Side-chain choices in a minibinder against pyridoxamine 5'-phosphate oxidase

The starting design was a 64-residue minibinder that laid a strand and a helix against its target, pyridoxamine 5'-phosphate oxidase from Actinomycetes. All structures and binding outcomes here were predicted by computation, and none was measured.

Target sequence: MSIPVALSDLAATLERFGSGFLLTTAGERIKVVVVDPVVDGSTLRISDPGGGTRANLAANPVLTLTYAPLTPREHALIVDGTGRVEGSDVLVTPTGAVLHRPASHASGPVPEEGCGQDCRPVGPSNPA

Starting binder sequence: GRIRLEIELGDNPNEADVKVTYDDDVDEKRLWRIVAIVIYRSVPFMFKNFPSPELRRVVIDVRV

This is the structural model for those sequences.
Amino acid sequence: MSIPVALSDLAATLERFGSGFLLTTAGERIKVVVVDPVVDGSTLRISDPGGGTRANLAANPVLTLTYAPLTPREHALIVDGTGRVEGSDVLVTPTGAVLHRPASHASGPVPEEGCGQDCRPVGPSNPA
Amino acid sequence: GRIRLEIELGDNPNEADVKVTYDDDVDEKRLWRIVAIVIYRSVPFMFKNFPSPELRRVVIDVRV
């Protein structure tokens, strides 16, 4: 279930969440970095997300920010946008945002292939 | 179609690398929503539970 979030409401909406995950791409690979974006007018500023992230955005500016719900069974926030490297920082221009909740809930850790020790693999147990 | 995510924790405790492969019949817009969901549900848990980055790799298959 996805509920559109107006970009003018994004700043207020972000206050409902903790740290986010910044996703950037290089070919078939996604770099994921924990970030705490700060609203700066109509953009988000991410302080020093790392060289790999900056390199990815220099080659492909498309990015996604995703925020887990602070309370189970509540909505996650997914923000699409583009990024521009500025020194060590990244400036994000959001292009869309949604609040998302899986229709089939209770997706705790679900074992998947490739985890054979004390790891706790996670994935959708009931795809939408 | 099937989406496969191979998640590997990096040397930095706040960083992970994800390799995504998927069948040709998977809609790319739906793909990125599923990837985002898997990431926000998996990566915090993996960071908390797996301090040794060289041995921490998880493979997740999703059918859509």
């Amino acid at each position: 279930m996805s509920i559109p979030v107006a970009l003018s409401d994004l700043a207020a909406t972000l206050e409902r969440f903790g740290s986010g995950f910044l996703l950037t791409t290089a070919g078939e690979r996604i770099k994921v970095v924990v970030v705490d974006p700060v609203v700066d007018g109509s953009t988000l500023r991410i302080s020093d997300p790392g060289g790999g992230t900056r390199a990815n955005l220099a080659a492909n500016p498309v990015l996604t920010l995703t925020y887990a719900p602070l309370t189970p069974r509540e909505h996650a926030l997914i923000v699409d946008g583009t990024g521009r490297v500025e020194g060590s920082d990244v400036l994000v221009t959001p292009t869309g945002a949604v609040l998302h909740r899986p229709a089939s809930h209770a997706s705790g850790p679900v074992p998947e292939e490739g985890c054979g020790q004390d790891c706790r693999p996670v994935g959708p147990s009931n795809p939408a | 179609g099937r989406i496969r995510l191979e998640i590997e924790l990096g040397d930095n405790p706040n960083e992970a690398d994800v390799k995504v492969t998927y069948d040709d019949d998977v809609d790319e817009k739906r793909l990125w929503r599923i990837v985002a969901i898997v990431i926000y549900r998996s990566v915090p848990f993996m960071f908390k539970n797996f301090p040794s980055p060289e041995l921490r790799r998880v493979v997740i298959d999703v059918r859509v």

The binder's second strand and the loop before it ran alongside a target strand, with binder Asn14, Ala16, Val18 and Val20 making backbone hydrogen bonds to target Val34, Val32, Ile30 and Glu28, respectively. Binder Glu15 and Asp17 formed salt bridges with target Lys31. The helix covered a largely hydrophobic target surface that included Phe21, Leu23, Ala76 and Ile78, while binder Arg33 paired with target Asp80. The binder's third strand rested against target Pro121 and Val122.

Every mutation was made in the binder, and each variant was built on and compared with the best design so far, called the template.

1. Provided p.Arg41Met was present, the binder's predicted hold on the target stayed about the same. Arg41, on the helix, had only grazed target Pro102, Ala106, Ser107 and Gly108. Methionine settled against Pro102 as the binder shifted, a reasonable nonpolar pairing that brought no clear benefit. The template was unchanged.

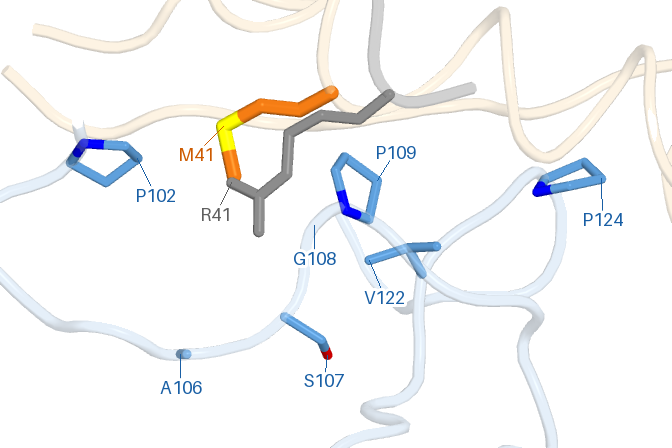
The p.Arg41Met site, with the old side chain in gray, the new one in orange, and target residues including Pro102, Ala106 and Ser107 in blue. Here and below, any dashes link polar atoms that lie close in one sampled model; only those that persist from model to model count as bonds in the text.

2. When p.Arg57Leu/p.Val59Leu was introduced, the computed verdict for binding was little change. Neither third-strand position had kept a steady contact before. In the shifted pose, Leu57 and Leu59 made backbone hydrogen bonds to target Val122 and Arg120, respectively, and Leu59 also leaned on Val122. These added contacts gave no net advantage, and the template stayed.

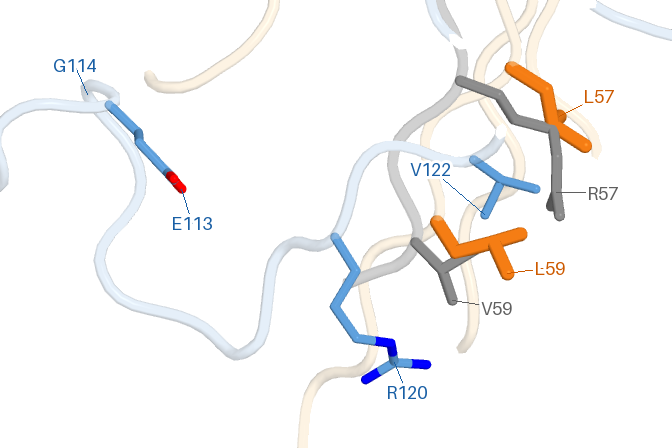
The p.Arg57Leu/p.Val59Leu sites beside target Arg120 and Val122.

3. The p.Phe47Arg variant was predicted to bind the target better. Phe47, on the helix, had rested against target Val34, whereas arginine found no lasting partner. The binder shifted, and its Glu15 lost the salt bridge to target Lys31. The contacts did not explain the gain, but Arg47 was carried forward in the new template.

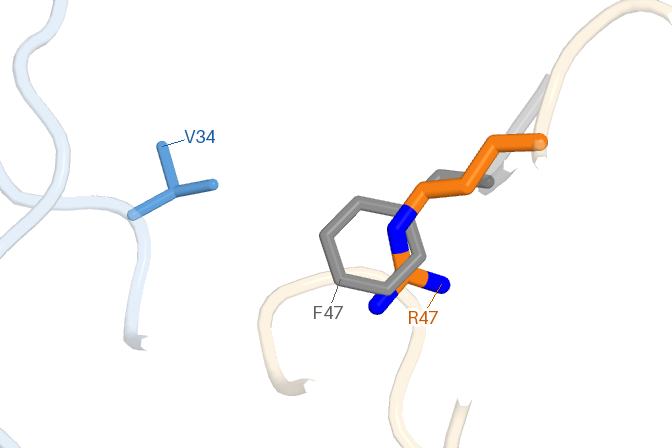
The p.Phe47Arg site beside target Val34.

4. The modeled outcome for p.Ile37Tyr, compared with the template, was a large loss. Ile37, on the helix, had touched target His100 and Pro102. Tyrosine kept only Pro102, and binder Trp32 came away from target Ile30. The larger ring may have disturbed how the helix sat, and it was not kept.

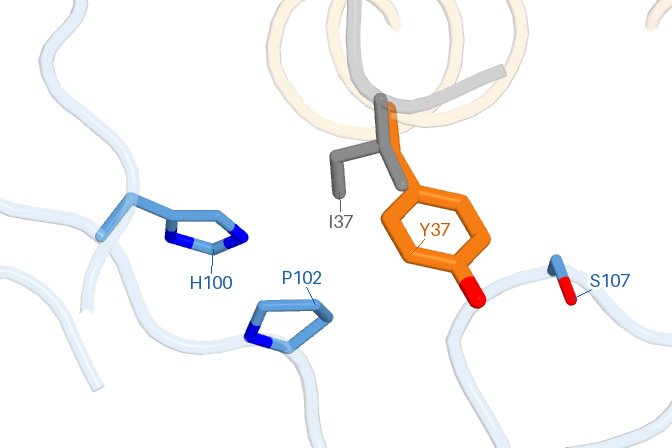
The p.Ile37Tyr site with target His100, Pro102 and Ser107.

5. When the binder carried p.Val35Ile/p.Val62Thr, its predicted affinity fell. On the helix, the extra carbon of Ile35 turned a glancing contact with target Ile30 into close packing. On the third strand, Thr62 brushed target Asp118, where valine had had no regular partner. Binder Trp32 and Ile39 also gained packing, so the contacts left the loss unexplained. The template stood.

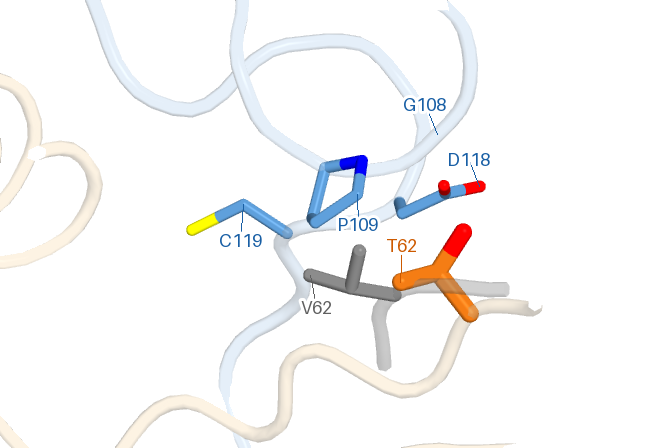
The p.Val62Thr site near target Asp118 and Cys119.

6. With p.Lys19Trp/p.Pro44Val present, the binder's predicted hold loosened greatly. Lys19, on the second strand, had sat near the like charge of target Arg29, and Pro44, on the helix, against target Phe21. The variant could not be placed reliably and was dropped. Any relief of repulsion was perhaps outweighed by tryptophan's bulk or by a changed fit against Phe21.

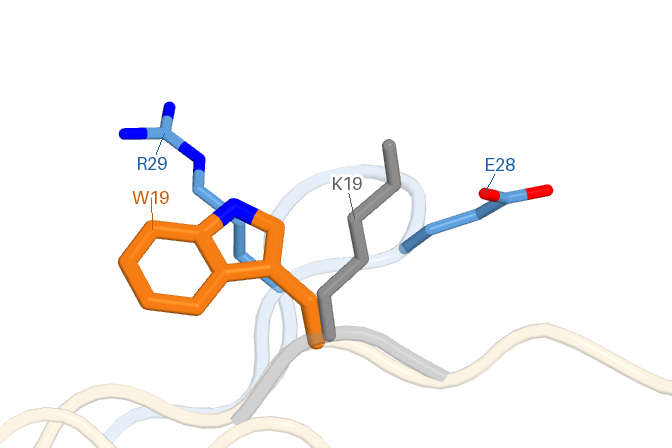
The p.Lys19Trp site beside target Glu28 and Arg29.

7. When p.Glu15Trp/p.Arg41Trp was introduced, the computed verdict was severe impairment. Glu15, on the second strand, had lain against target Val33, while Arg41 had skimmed target Ala106 and Pro109. Exchanging charged residues for bulky rings may have crowded the interface, but no dependable pose emerged to show it. Neither mutation was retained.

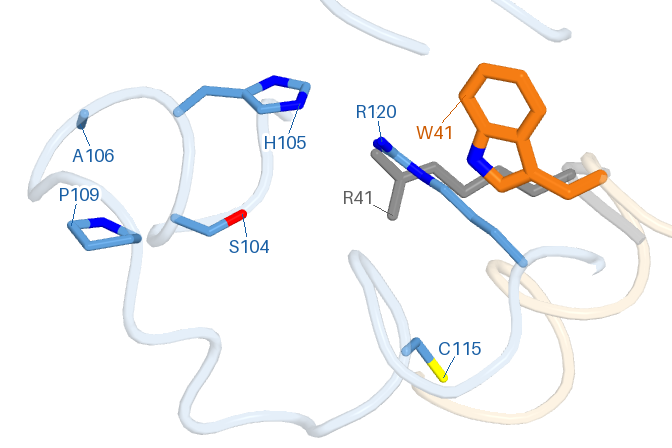
The p.Arg41Trp site with target His105, Ala106 and Pro109.

8. The p.Asp17Tyr/p.Tyr40Lys variant was predicted to bind much worse. Asp17 had formed a salt bridge with target Lys31, and Tyr40, on the helix, had covered target Phe21, Ala68, Pro69 and Ala76. Putting a charge on that nonpolar patch was plausibly costly, although the pose was uncertain and the two effects could not be separated. The template remained.

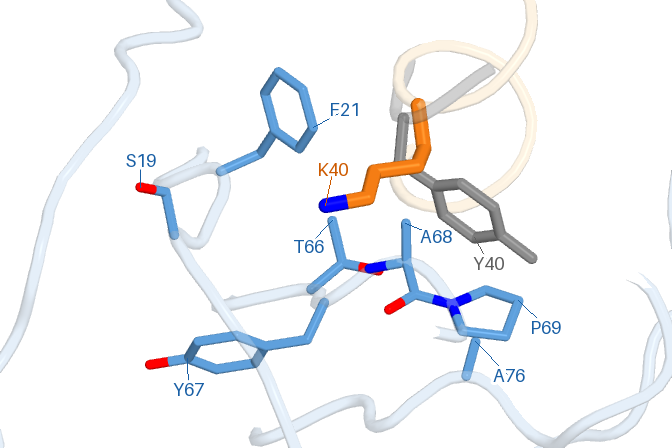
The p.Tyr40Lys site among target Phe21, Ala68, Pro69 and Ala76.

9. Against the template, the modeled outcome for p.Arg33Lys/p.Arg41Pro was a heavy loss. Arg33 had hydrogen-bonded to target Ser2 and rested on target His100, while Arg41 made only light contact. Lysine has less hydrogen-bonding capacity than arginine, and proline can disrupt a helix, so either could have contributed. The variant had no trustworthy pose and was discarded.

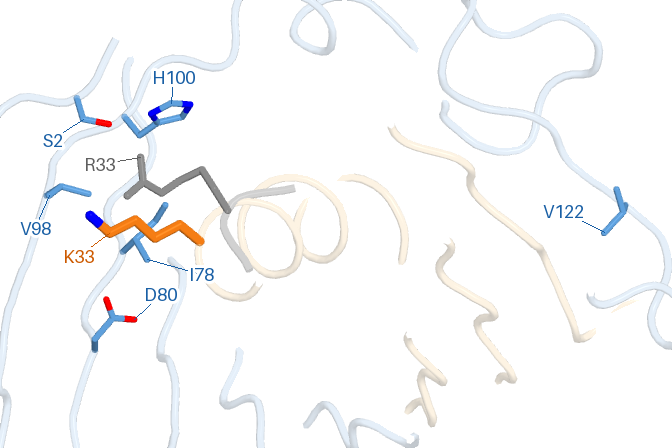
The p.Arg33Lys site with target Ser2, Asp80 and His100.

10. When the binder carried p.Asp17Gly, its predicted affinity fell sharply. Glycine removed the side chain that had both lain against target Lys31 and paired with its charge, and no reliable pose remained. Lost contact and a more flexible pairing strand were both plausible causes. The template kept Asp17.

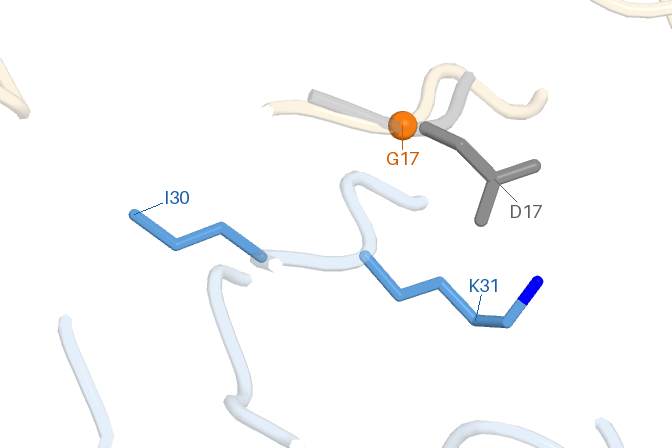
The p.Asp17Gly site beside target Ile30 and Lys31.

11. Provided p.Asp27Glu/p.Arg30Met was present, the predicted hold loosened. Neither loop position 27 nor helix position 30 touched the target steadily, before or after. The shifted pose even brought binder Trp32 onto target Thr25 and binder Ile39 onto target Phe21. The contacts offered no reason for the decline, and the pair was set aside.

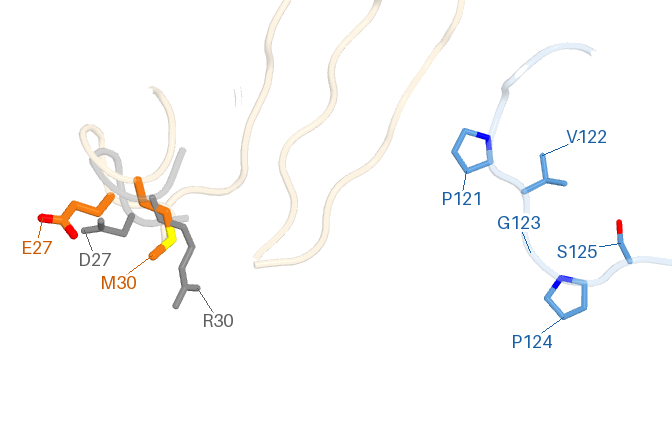
The p.Asp27Glu/p.Arg30Met sites with the target stretch from Pro121 to Ser125.

12. When p.Arg41Gln/p.Val59Thr was introduced, the computed verdict was impairment. Position 41 exchanged faint contacts with target Ala106 and Pro109 for equally faint ones with target Pro102 and Ser107. Thr59 just reached target Pro111 and Glu112, where valine had made no steady contact. Such marginal changes gave no clear explanation, and the template stayed.

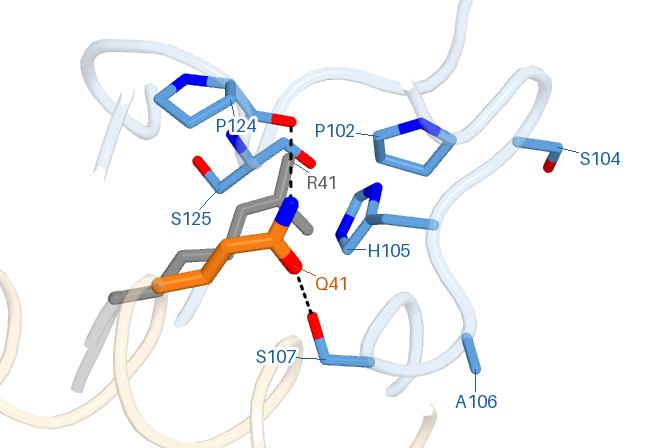
The p.Arg41Gln site with target Pro102, Ala106 and Ser107.

13. The p.Lys29Leu/p.Arg41Leu variant was predicted to bind far worse. Lys29 had had no stable target partner and Arg41 only slight contacts, yet the variant could not be positioned with confidence. Replacing charges with hydrophobic groups may have affected the helix itself. Both mutations were dropped.

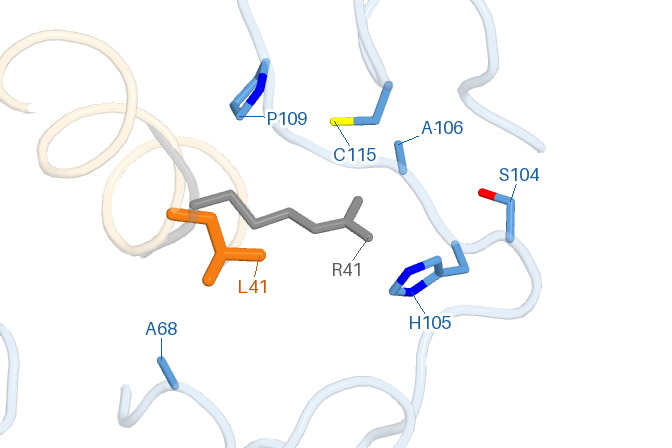
The p.Arg41Leu site, laid onto the template's pose, near target His105, Ala106 and Pro109.

14. The modeled outcome for p.Lys29Glu/p.Ile37Leu, relative to the template, was a large loss. One mutation reversed a helix charge outside the steady interface, and the other moved the branch point of a side chain that had fitted against target His100 and Pro102. Without a credible pose or separate variants, neither could be blamed alone. The template was retained.

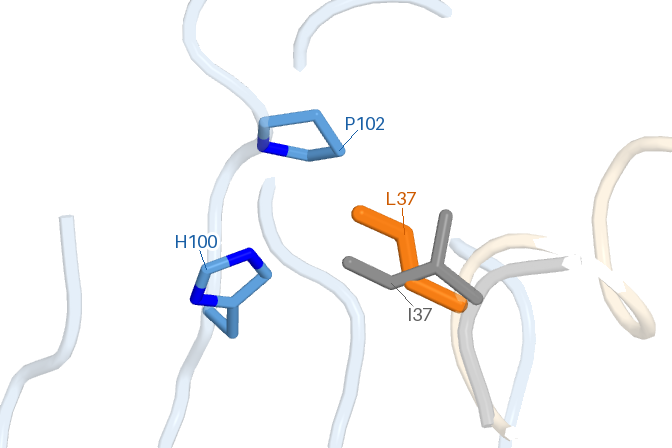
The p.Ile37Leu site, laid onto the template's pose, beside target His100 and Pro102.

15. When the binder carried p.Ala16Trp/p.Asp17Trp, its predicted affinity rose. On the second strand, Trp16 kept the backbone hydrogen bond to target Val32 and added packing against it. Trp17 gave up the salt bridge but lay against target Ala26, Arg29 and Lys31. Binder Glu15 regained its bridge to target Lys31, although binder Val20 lost its bond to target Glu28. Aromatic rings can cover valine and the long carbon chains of lysine and arginine, which probably helped. The pair entered the template together.

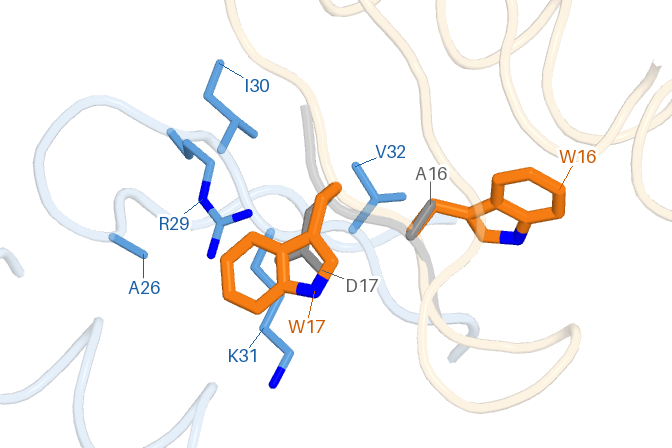
The p.Ala16Trp/p.Asp17Trp sites against target Ala26, Arg29, Lys31 and Val32.

16. With p.Arg47Met present, the predicted hold loosened greatly. In this template Arg47 had come to rest on target Val34, and methionine did not maintain that contact. Since phenylalanine had touched Val34 and still fared worse than arginine, charge or polarity may have mattered beyond packing. Arg47 stayed.

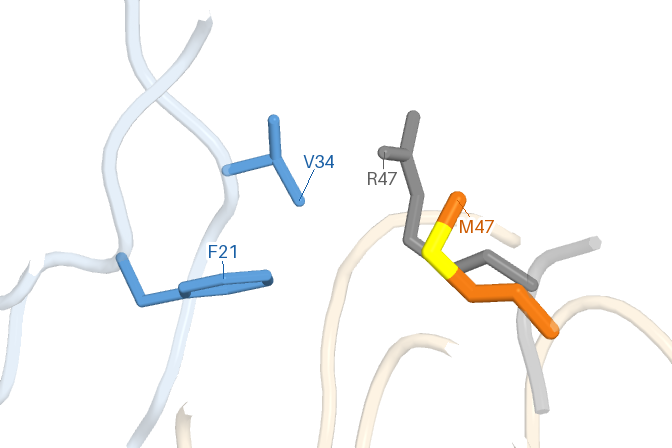
The p.Arg47Met site with target Phe21 and Val34.

17. When p.Ala36Val/p.Tyr40Met was introduced, the computed verdict was improvement. On the helix, Val36 lost alanine's backbone hydrogen bond to target Thr66, but kept target Ile78 and reached target Thr64. Met40 gave up tyrosine's contacts with target Ala68, Pro69 and His100, including a hydrogen bond to the last, and nestled among target Thr66, Ala76 and Ile78. A larger residue at 36 and a more flexible one at 40 may together have fitted this surface more closely. Both joined the template.

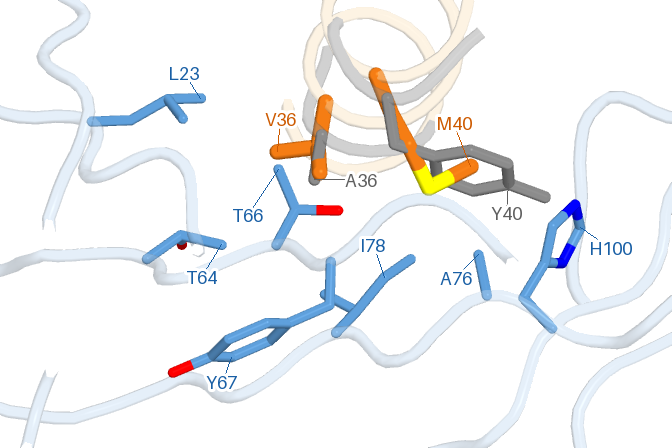
The p.Ala36Val/p.Tyr40Met sites against target Thr64, Thr66, Ala76 and Ile78.

18. The p.Arg30Glu/p.Val62Ile variant was predicted to bind much worse. Position 30 still had no steady partner, and position 62 lost a faint contact with target Asp118. As the pose shifted, the helix gained some contacts, but binder Val36 left target Thr64 and binder Ile39 left target Leu23 and Ile30. The harm therefore seemed indirect, and the template stood.

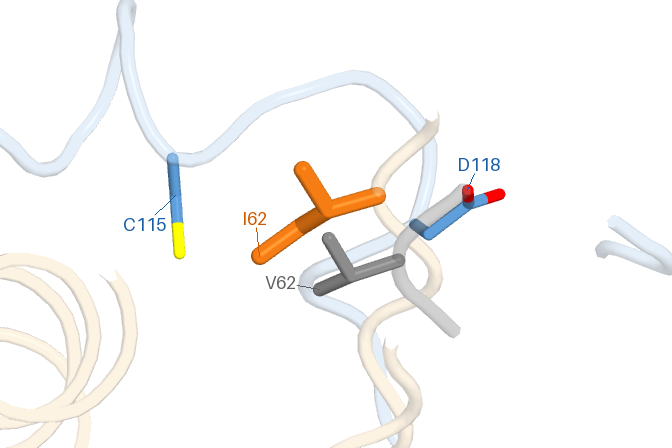
The p.Val62Ile site near target Cys115 and Asp118.

The best design overall was variant 17, which carried p.Ala16Trp/p.Asp17Trp/p.Ala36Val/p.Tyr40Met/p.Phe47Arg. It was predicted to bind far better than the starting design, and its interface was modeled with confidence.

Final binder sequence: GRIRLEIELGDNPNEWWVKVTYDDDVDEKRLWRIVVIVIMRSVPFMRKNFPSPELRRVVIDVRV

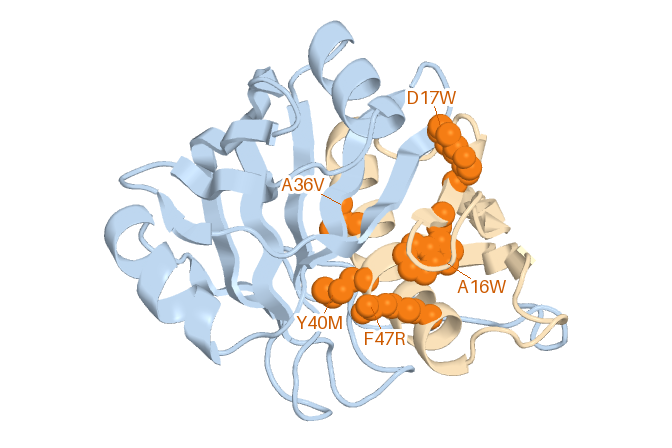
The final complex, with the target in pale blue, the binder in pale orange, and side chains that differ from the start as orange spheres.

For this target, the predictions favored backbone pairing of binder positions 14, 16 and 18 with target Val34, Val32 and Ile30. Along that strand they favored large aromatic side chains at 16 and 17, tested as a pair, with acidic Glu15 serving as the partner for target Lys31.

On the helix, they favored medium-sized nonpolar side chains: Val36 and Met40 around target Ile78, and Ile37 at target His100. Binder Trp32 and Ile39 covered target Leu23 and Ile30, while binder Val43 and Pro44 covered target Phe21. Arginine was the preferred residue of those tried at 47, where it finally lay against target Phe21 and Val34, and binder Arg33 supplied a salt bridge to target Asp80.

The predictions most clearly disfavored glycine at binder position 17, tyrosine at 37 and methionine at 47, each tested alone. Lysine at 40, proline at 41 and removal of the positive charges at 29 and 30 also looked risky, although each was tested only alongside another mutation. Extra contacts alone were an unreliable guide to better predicted binding.